A glutamine on one helix of the target, a phage protein, forms hydrogen bonds with both side-chain and backbone atoms in the CDR3 loop of a nanobody (VHH) binder.

Target sequence: MFEIKLKKGGVEKEFKKDFISVEDNLLAIEHQVRQQALYSGEKDIFNPAKHRKVNEAYLQMFVDMYQKQFTVEDLKQADMSILDELNELYLEALGGKKEESDEETEGEEKKEQ

Starting binder sequence: EVQLVESGGGLVQPGGSLTLSCAASTFNFDLVDMAWYRQAPGKKRELVAYIRISGSAIYMKSVKGRFTISRDNAKNSVYLQMNSLRAEDTAVYYCAARIFGGIRLYWGQGTLVTVSS

Modelled complex:
């Protein structure tokens, strides 16, 4: 179960996603490829326009995963902390580990504890 | 939650050397790329060096050959060895982290490096 809160039309709304679909996995793999290309090159990592393009595609990926219930522009207006919540969905859509841990974790999500 | 603490800044003469250190807290440092950025007065913050999870590094052209970024995953630390310092290297230096998959950069508070006679 994934949830985010966004302001839409000046009103805070909550959006939910119950499960990760096959399409979500395909979208996540596509972003992984784009992001890897950005950070692997000797020139692209210094190019602001290329960062912008890949990062907007990342936001669009979540719009698609939530069935277009909000827009990229809605996400751009949200508090920056929303990126951490969204990244959890992305990592799980890739096939990341999920077995526990709020008490803490062995290492699929770089845990700070 | 990622927290970054830089150290090692100070005043140095042209041609001198400094080593910057950054201690990171994270649930798995092996899943984090690290970087050093700098911001000179009146200028935009710019990427200086980026070190991938693999240990491979990329440098901005003006520091290549003079600066070396390295990481010690066992200590959750990243370093910037700065040699042959020039007045133009004067800036606040920031440690940054990018967690695997994410687009957000986490920033330290910065450490001032002043290169002056």

That glutamine is the target's Q35. Every structure and every change in binding here is computed, not measured. Each design is compared with the template, the best binder so far, which is initially the starting sequence.

## Design 1: R52T + Y106R

Would the R52T + Y106R variant bind the target better or worse than the template?

Prediction: Worse. In the template, CDR2's R52 hydrogen-bonds to the backbone of target Y39 and S40, while CDR3's Y106 hydrogen-bonds to target D84. Threonine probably lacks arginine's reach, but the variant cannot be placed reliably on the target, and neither mutation can be blamed alone.

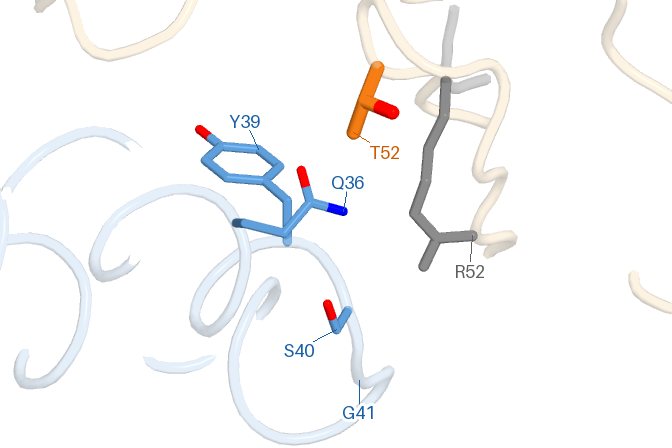
R52T is shown near target Y39 and S40, with the old side chain gray, the new one orange and target residues blue. Here and below, any dashes link polar atoms that lie close in one sampled model; the text goes by what most predictions agree on, which may be fewer bonds.

## Design 2: F27W + I103L

How does F27W + I103L affect recognition of the target?

Prediction: Recognition suffers greatly. CDR1's F27 only grazes target E108, whereas CDR3's I103 nestles against target N55, Y58 and L83. Leucine's different branching may fit that patch poorly, or tryptophan may be too bulky. No dependable structure settles which.

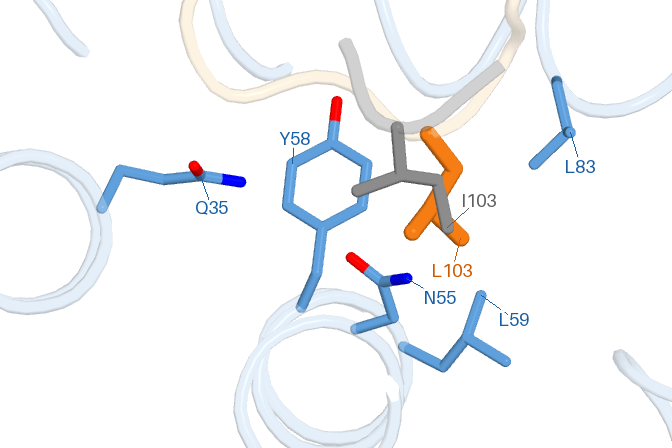
I103L is shown among target N55, Y58 and L83.

## Design 3: R98K + R104H

Does R98K + R104H push affinity up or down?

Prediction: Down, sharply. In CDR3, R98 hydrogen-bonds to target Q35 and rests on target Y39. Binder R104 lies against target M80 and L83 and forms a salt bridge with target D84. The new contacts are uncertain, but either mutation could hurt: lysine lacks arginine's flat guanidinium group, and histidine is shorter and mostly uncharged.

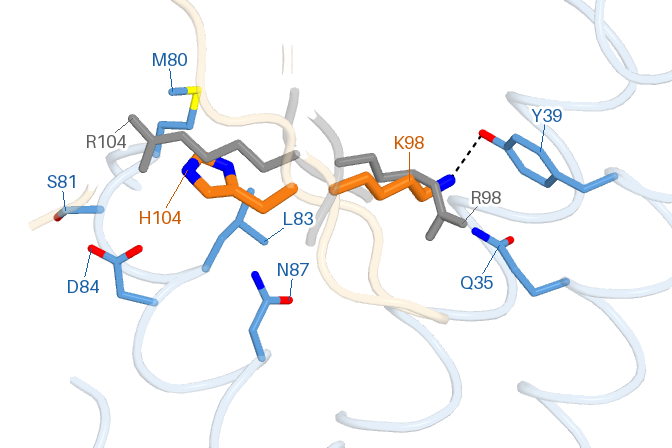
R98K and R104H appear with target Q35, Y39, M80, L83 and D84.

## Design 4: R98F

Is binding lower or higher after R98F?

Prediction: Much lower. Phenylalanine could in principle stack on target Y39, but it cannot replace arginine's hydrogen bond to target Q35. Although no trustworthy pose emerges, this single mutation suggests that binder position 98 needs polarity or charge as well as bulk.

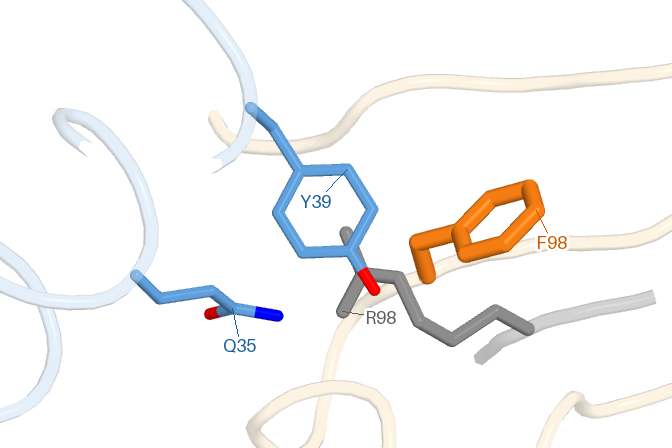
R98F is shown beside target Q35 and Y39.

## Design 5: Y50N

Is binding better after Y50N, or not?

Prediction: No, it is far worse. The ring of CDR2's Y50 leans on target Y39 and I45. The smaller, polar asparagine presumably gives up packing that this template relies on, though its own position remains unresolved.

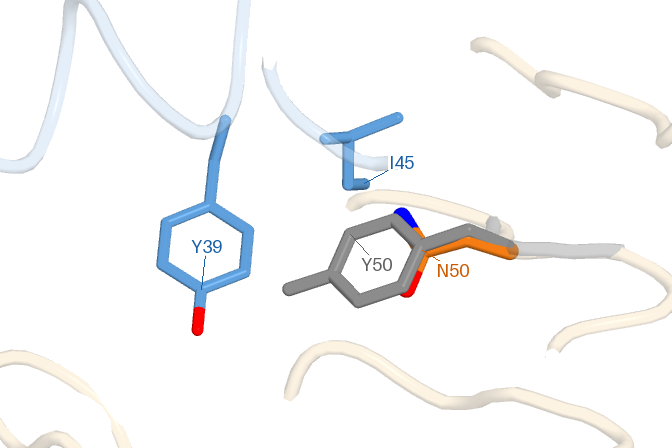
Y50N, laid onto the template's pose, appears with target Y39 and I45.

## Design 6: R104D

Would the R104D variant bind better or worse than the template?

Prediction: Far worse. Aspartate puts a negative charge where the binder's arginine pairs with target D84, and offers little surface to target M80 and L83. Repulsion and lost packing are plausible causes, though there is no reliable model to confirm them.

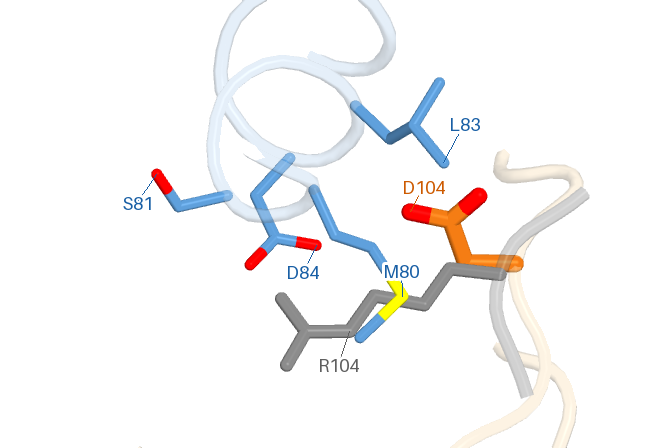
R104D, laid onto the template's pose, appears with target M80, L83 and D84.

## Design 7: L31P

What does L31P do to recognition of the target?

Prediction: Recognition suffers. CDR1's L31 has no lasting contact with the target, and the variant's placement is unclear, so contacts do not explain this. Proline restricts the backbone and might distort the loop.

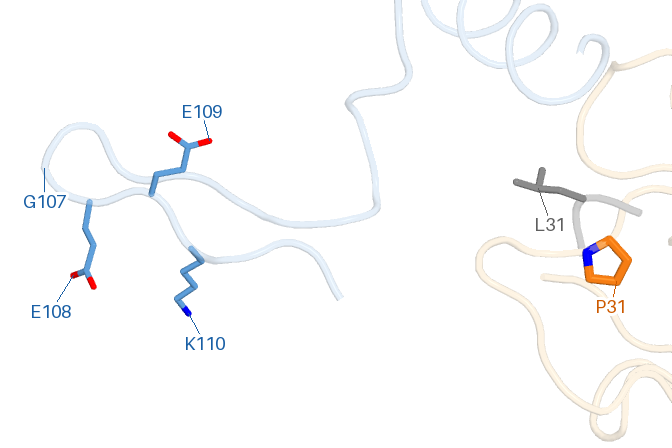
L31P is shown with target G107, E108, E109 and K110.

## Design 8: V32E

Does V32E move affinity up or down?

Prediction: Down, by a wide margin. Contacts again give no explanation: CDR1's V32 does not consistently touch the target, and the variant finds no convincing pose. A charge in place of a small hydrophobic side chain may disturb the binder's own packing.

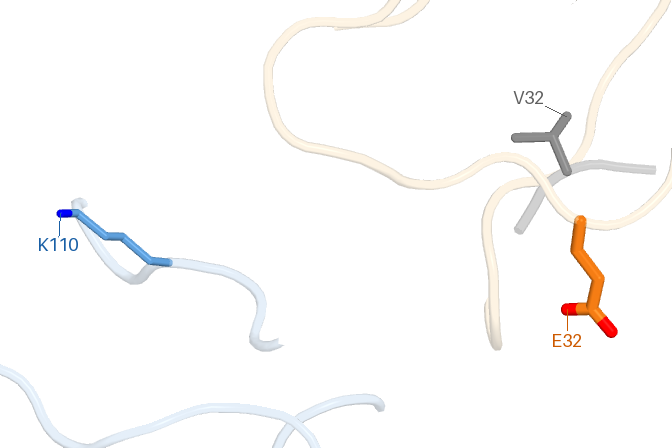
V32E is shown with target K110.

## Design 9: N28E

Is binding lower or higher after N28E?

Prediction: Much lower, so the starting sequence remains the template. CDR1's N28 merely brushes target G107, and the longer, charged glutamate cannot be located with confidence. So faint a contact does not account for so large a drop.

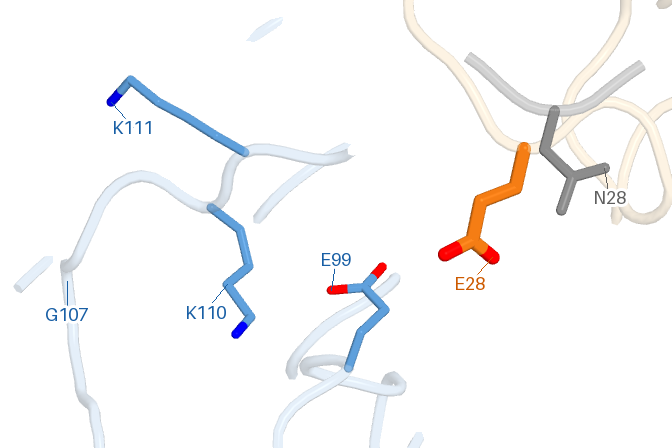
N28E appears with target E99, G107, K110 and K111.

## Design 10: I99R

Is binding better after I99R, or not?

Prediction: Better, yes, and I99R is carried forward. Neither isoleucine nor arginine at this CDR3 position holds a steady target contact. The binder shifts: its R52 loses its packing and backbone hydrogen bond with target S40, and its R98 loses the hydrogen bond to target Q35. These losses do not explain the gain, though added positive charge may suit this acidic target.

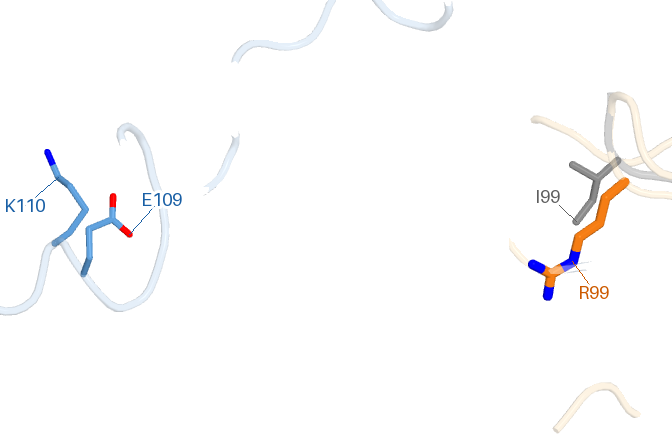
I99R is shown with target E109 and K110.

## Design 11: Y50N

Would Y50N bind better or worse than the template, which now carries I99R?

Prediction: Better, and Y50N joins the template. Binder N50 keeps tyrosine's contact with target I45 but gives up target Y39. The pose shifts again: binder D33 settles against target Y39, binder I58 reaches target S40, and binder R98 regains its hydrogen bond to target Q35. Binder R52 loses its bond to the backbone of target Y39.

The same mutation fares far worse in design 5, and only I99R separates the two. The altered pose apparently lets other residues compensate for the missing ring.

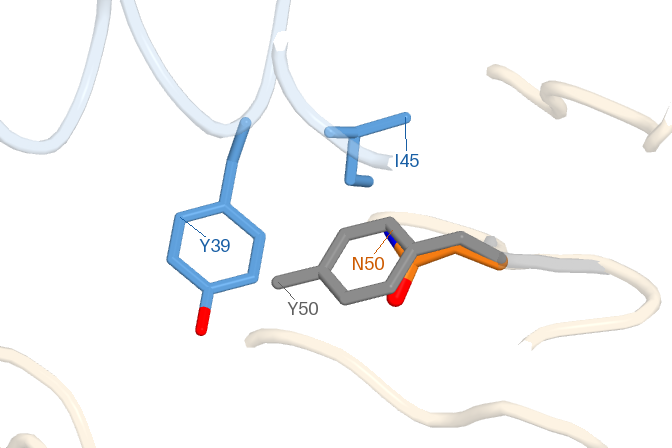
Y50N appears with target Y39 and I45, with the previous binder laid onto the new pose.

## Design 12: R104W

How does R104W affect recognition of the target?

Prediction: Recognition suffers badly. The template's R104 touches target M80 and pairs with target D84. Tryptophan offers hydrophobic surface but no charge, and yields no credible pose. Together with R104D, this suggests that the position needs a long, positive side chain.

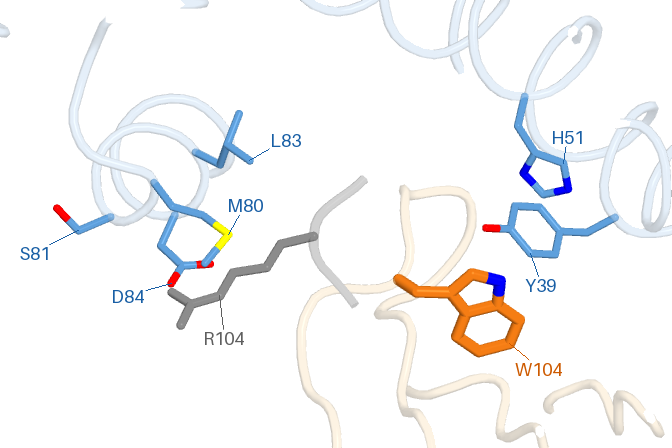
R104W, laid onto the template's pose, appears with target M80, L83 and D84.

## Design 13: F27L + R98S

Does F27L + R98S push affinity up or down?

Prediction: Down, steeply. Binder F27 has no stable target contact here, while binder R98 both packs against and hydrogen-bonds to target Q35 and Y39. Serine is probably too short to do the same. That fits the R98F result, but the new contacts are unknown and F27L may contribute.

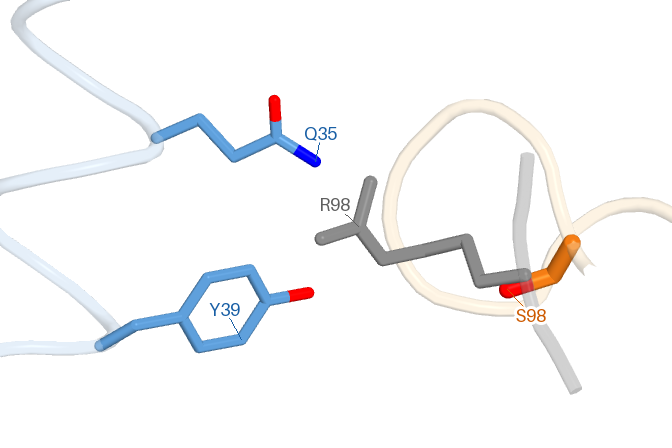
R98S is shown beside target Q35 and Y39.

## Design 14: R52N + F100P

Is binding lower or higher after R52N + F100P?

Prediction: Higher, and both mutations enter the template. Binder R52 hydrogen-bonds to target S40, whereas asparagine makes no persistent contact. In CDR3, P100 keeps the backbone hydrogen bond to target N87 but sheds phenylalanine's packing against target Y90, L91 and L94. Binder D33 also leaves target Y39, and binder R99 loses a salt bridge it makes with target D84 in the outgoing template.

Lost contacts do not explain the improvement. Proline may hold CDR3 in a favorable shape, but neither mutation is tested alone.

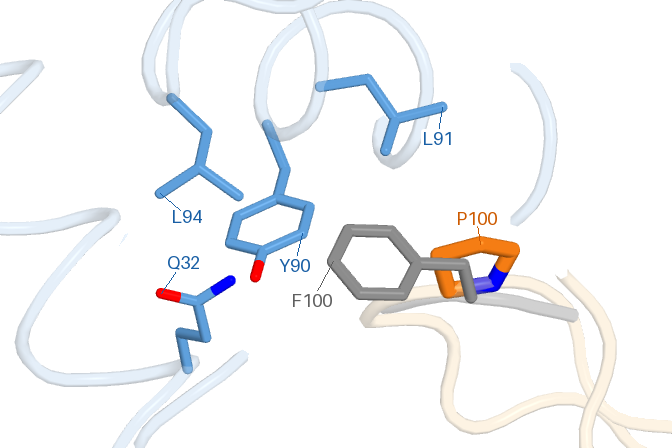
F100P is shown near target Y90, L91 and L94.

## Design 15: I58V

Is binding better after I58V, or not?

Prediction: Not better; it is about the same, and the template keeps I58. This CDR2 isoleucine rests against target S40, E42 and F46. Valine, one carbon smaller, retains the latter two, suggesting that the S40 contact adds little.

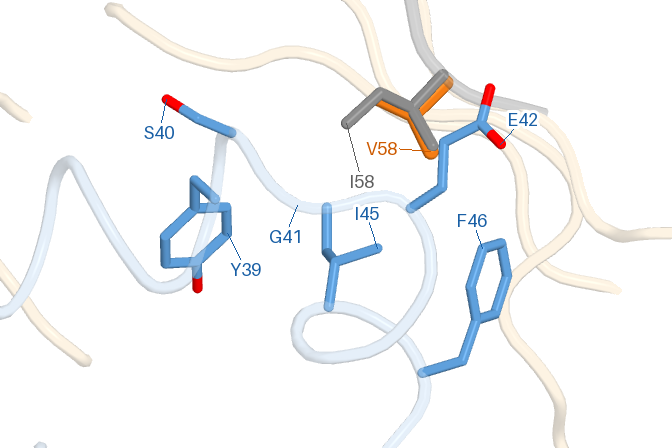
I58V appears with target S40, E42 and F46.

## Design 16: G101Q

Would the G101Q variant bind better or worse than the template?

Prediction: Far worse. The backbone of CDR3's G101 hydrogen-bonds to target H31 and Q35. Having no side chain, glycine can turn tightly and approach a helix closely. Glutamine probably crowds that fit, although the variant's pose is too uncertain to tell.

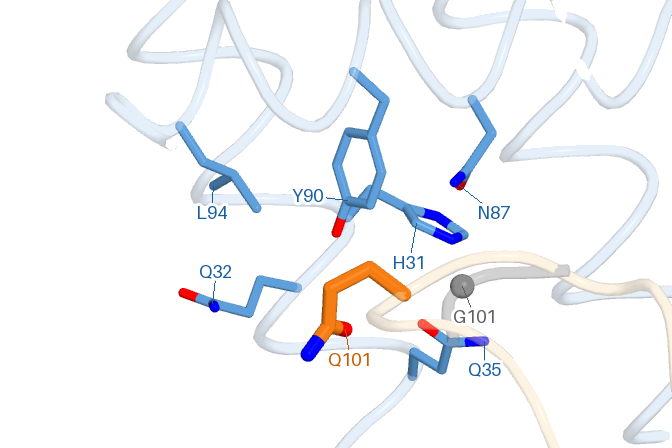
G101Q is shown among target H31, Q35 and N87.

## What the target wants

The best overall is design 14, carrying Y50N + R52N + I99R + F100P. It is predicted to bind far better than the start, and its interface is modelled with confidence.

Final binder sequence: EVQLVESGGGLVQPGGSLTLSCAASTFNFDLVDMAWYRQAPGKKRELVANINISGSAIYMKSVKGRFTISRDNAKNSVYLQMNSLRAEDTAVYYCAARRPGGIRLYWGQGTLVTVSS

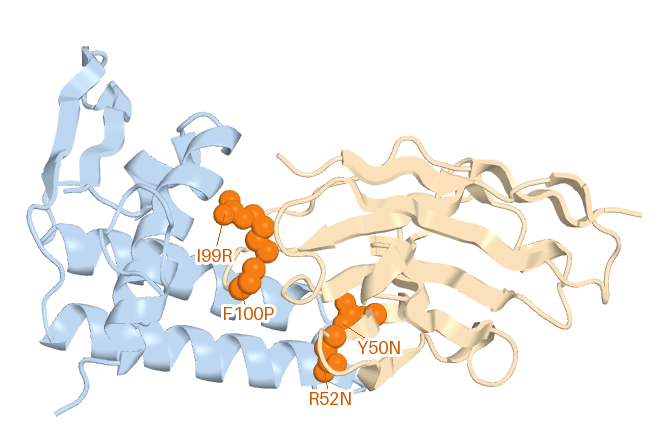
The final complex shows the target in pale blue and the binder in pale orange, with side chains that differ from the start as orange spheres.

The predictions favor a binder whose CDR3 carries most of the interface. The backbone of its P100, G101 and G102 stretch hydrogen-bonds to target H31, Q35 and N87, with glycine preferred at 101. Long, positive side chains flank this turn: R98 meets target Q35 and Y39, and R104 meets target M80, L83 and D84. In the final model, binder R99 also pairs with target E88. The binder's branched, hydrophobic I103 fits against target N55, Y58 and L83, and its Y106 hydrogen-bonds to target D84, though neither is mutated alone.

Around target I45 and F46, the models favor the binder's hydrophobic framework residues L47 and M60, with isoleucine or valine at 58. Asparagine at binder position 50 is favored only once R99 is present.

The predictions argue against replacing binder R98 or R104, enlarging G101, or introducing N28E, L31P or V32E into CDR1, even though that loop makes little contact with the target.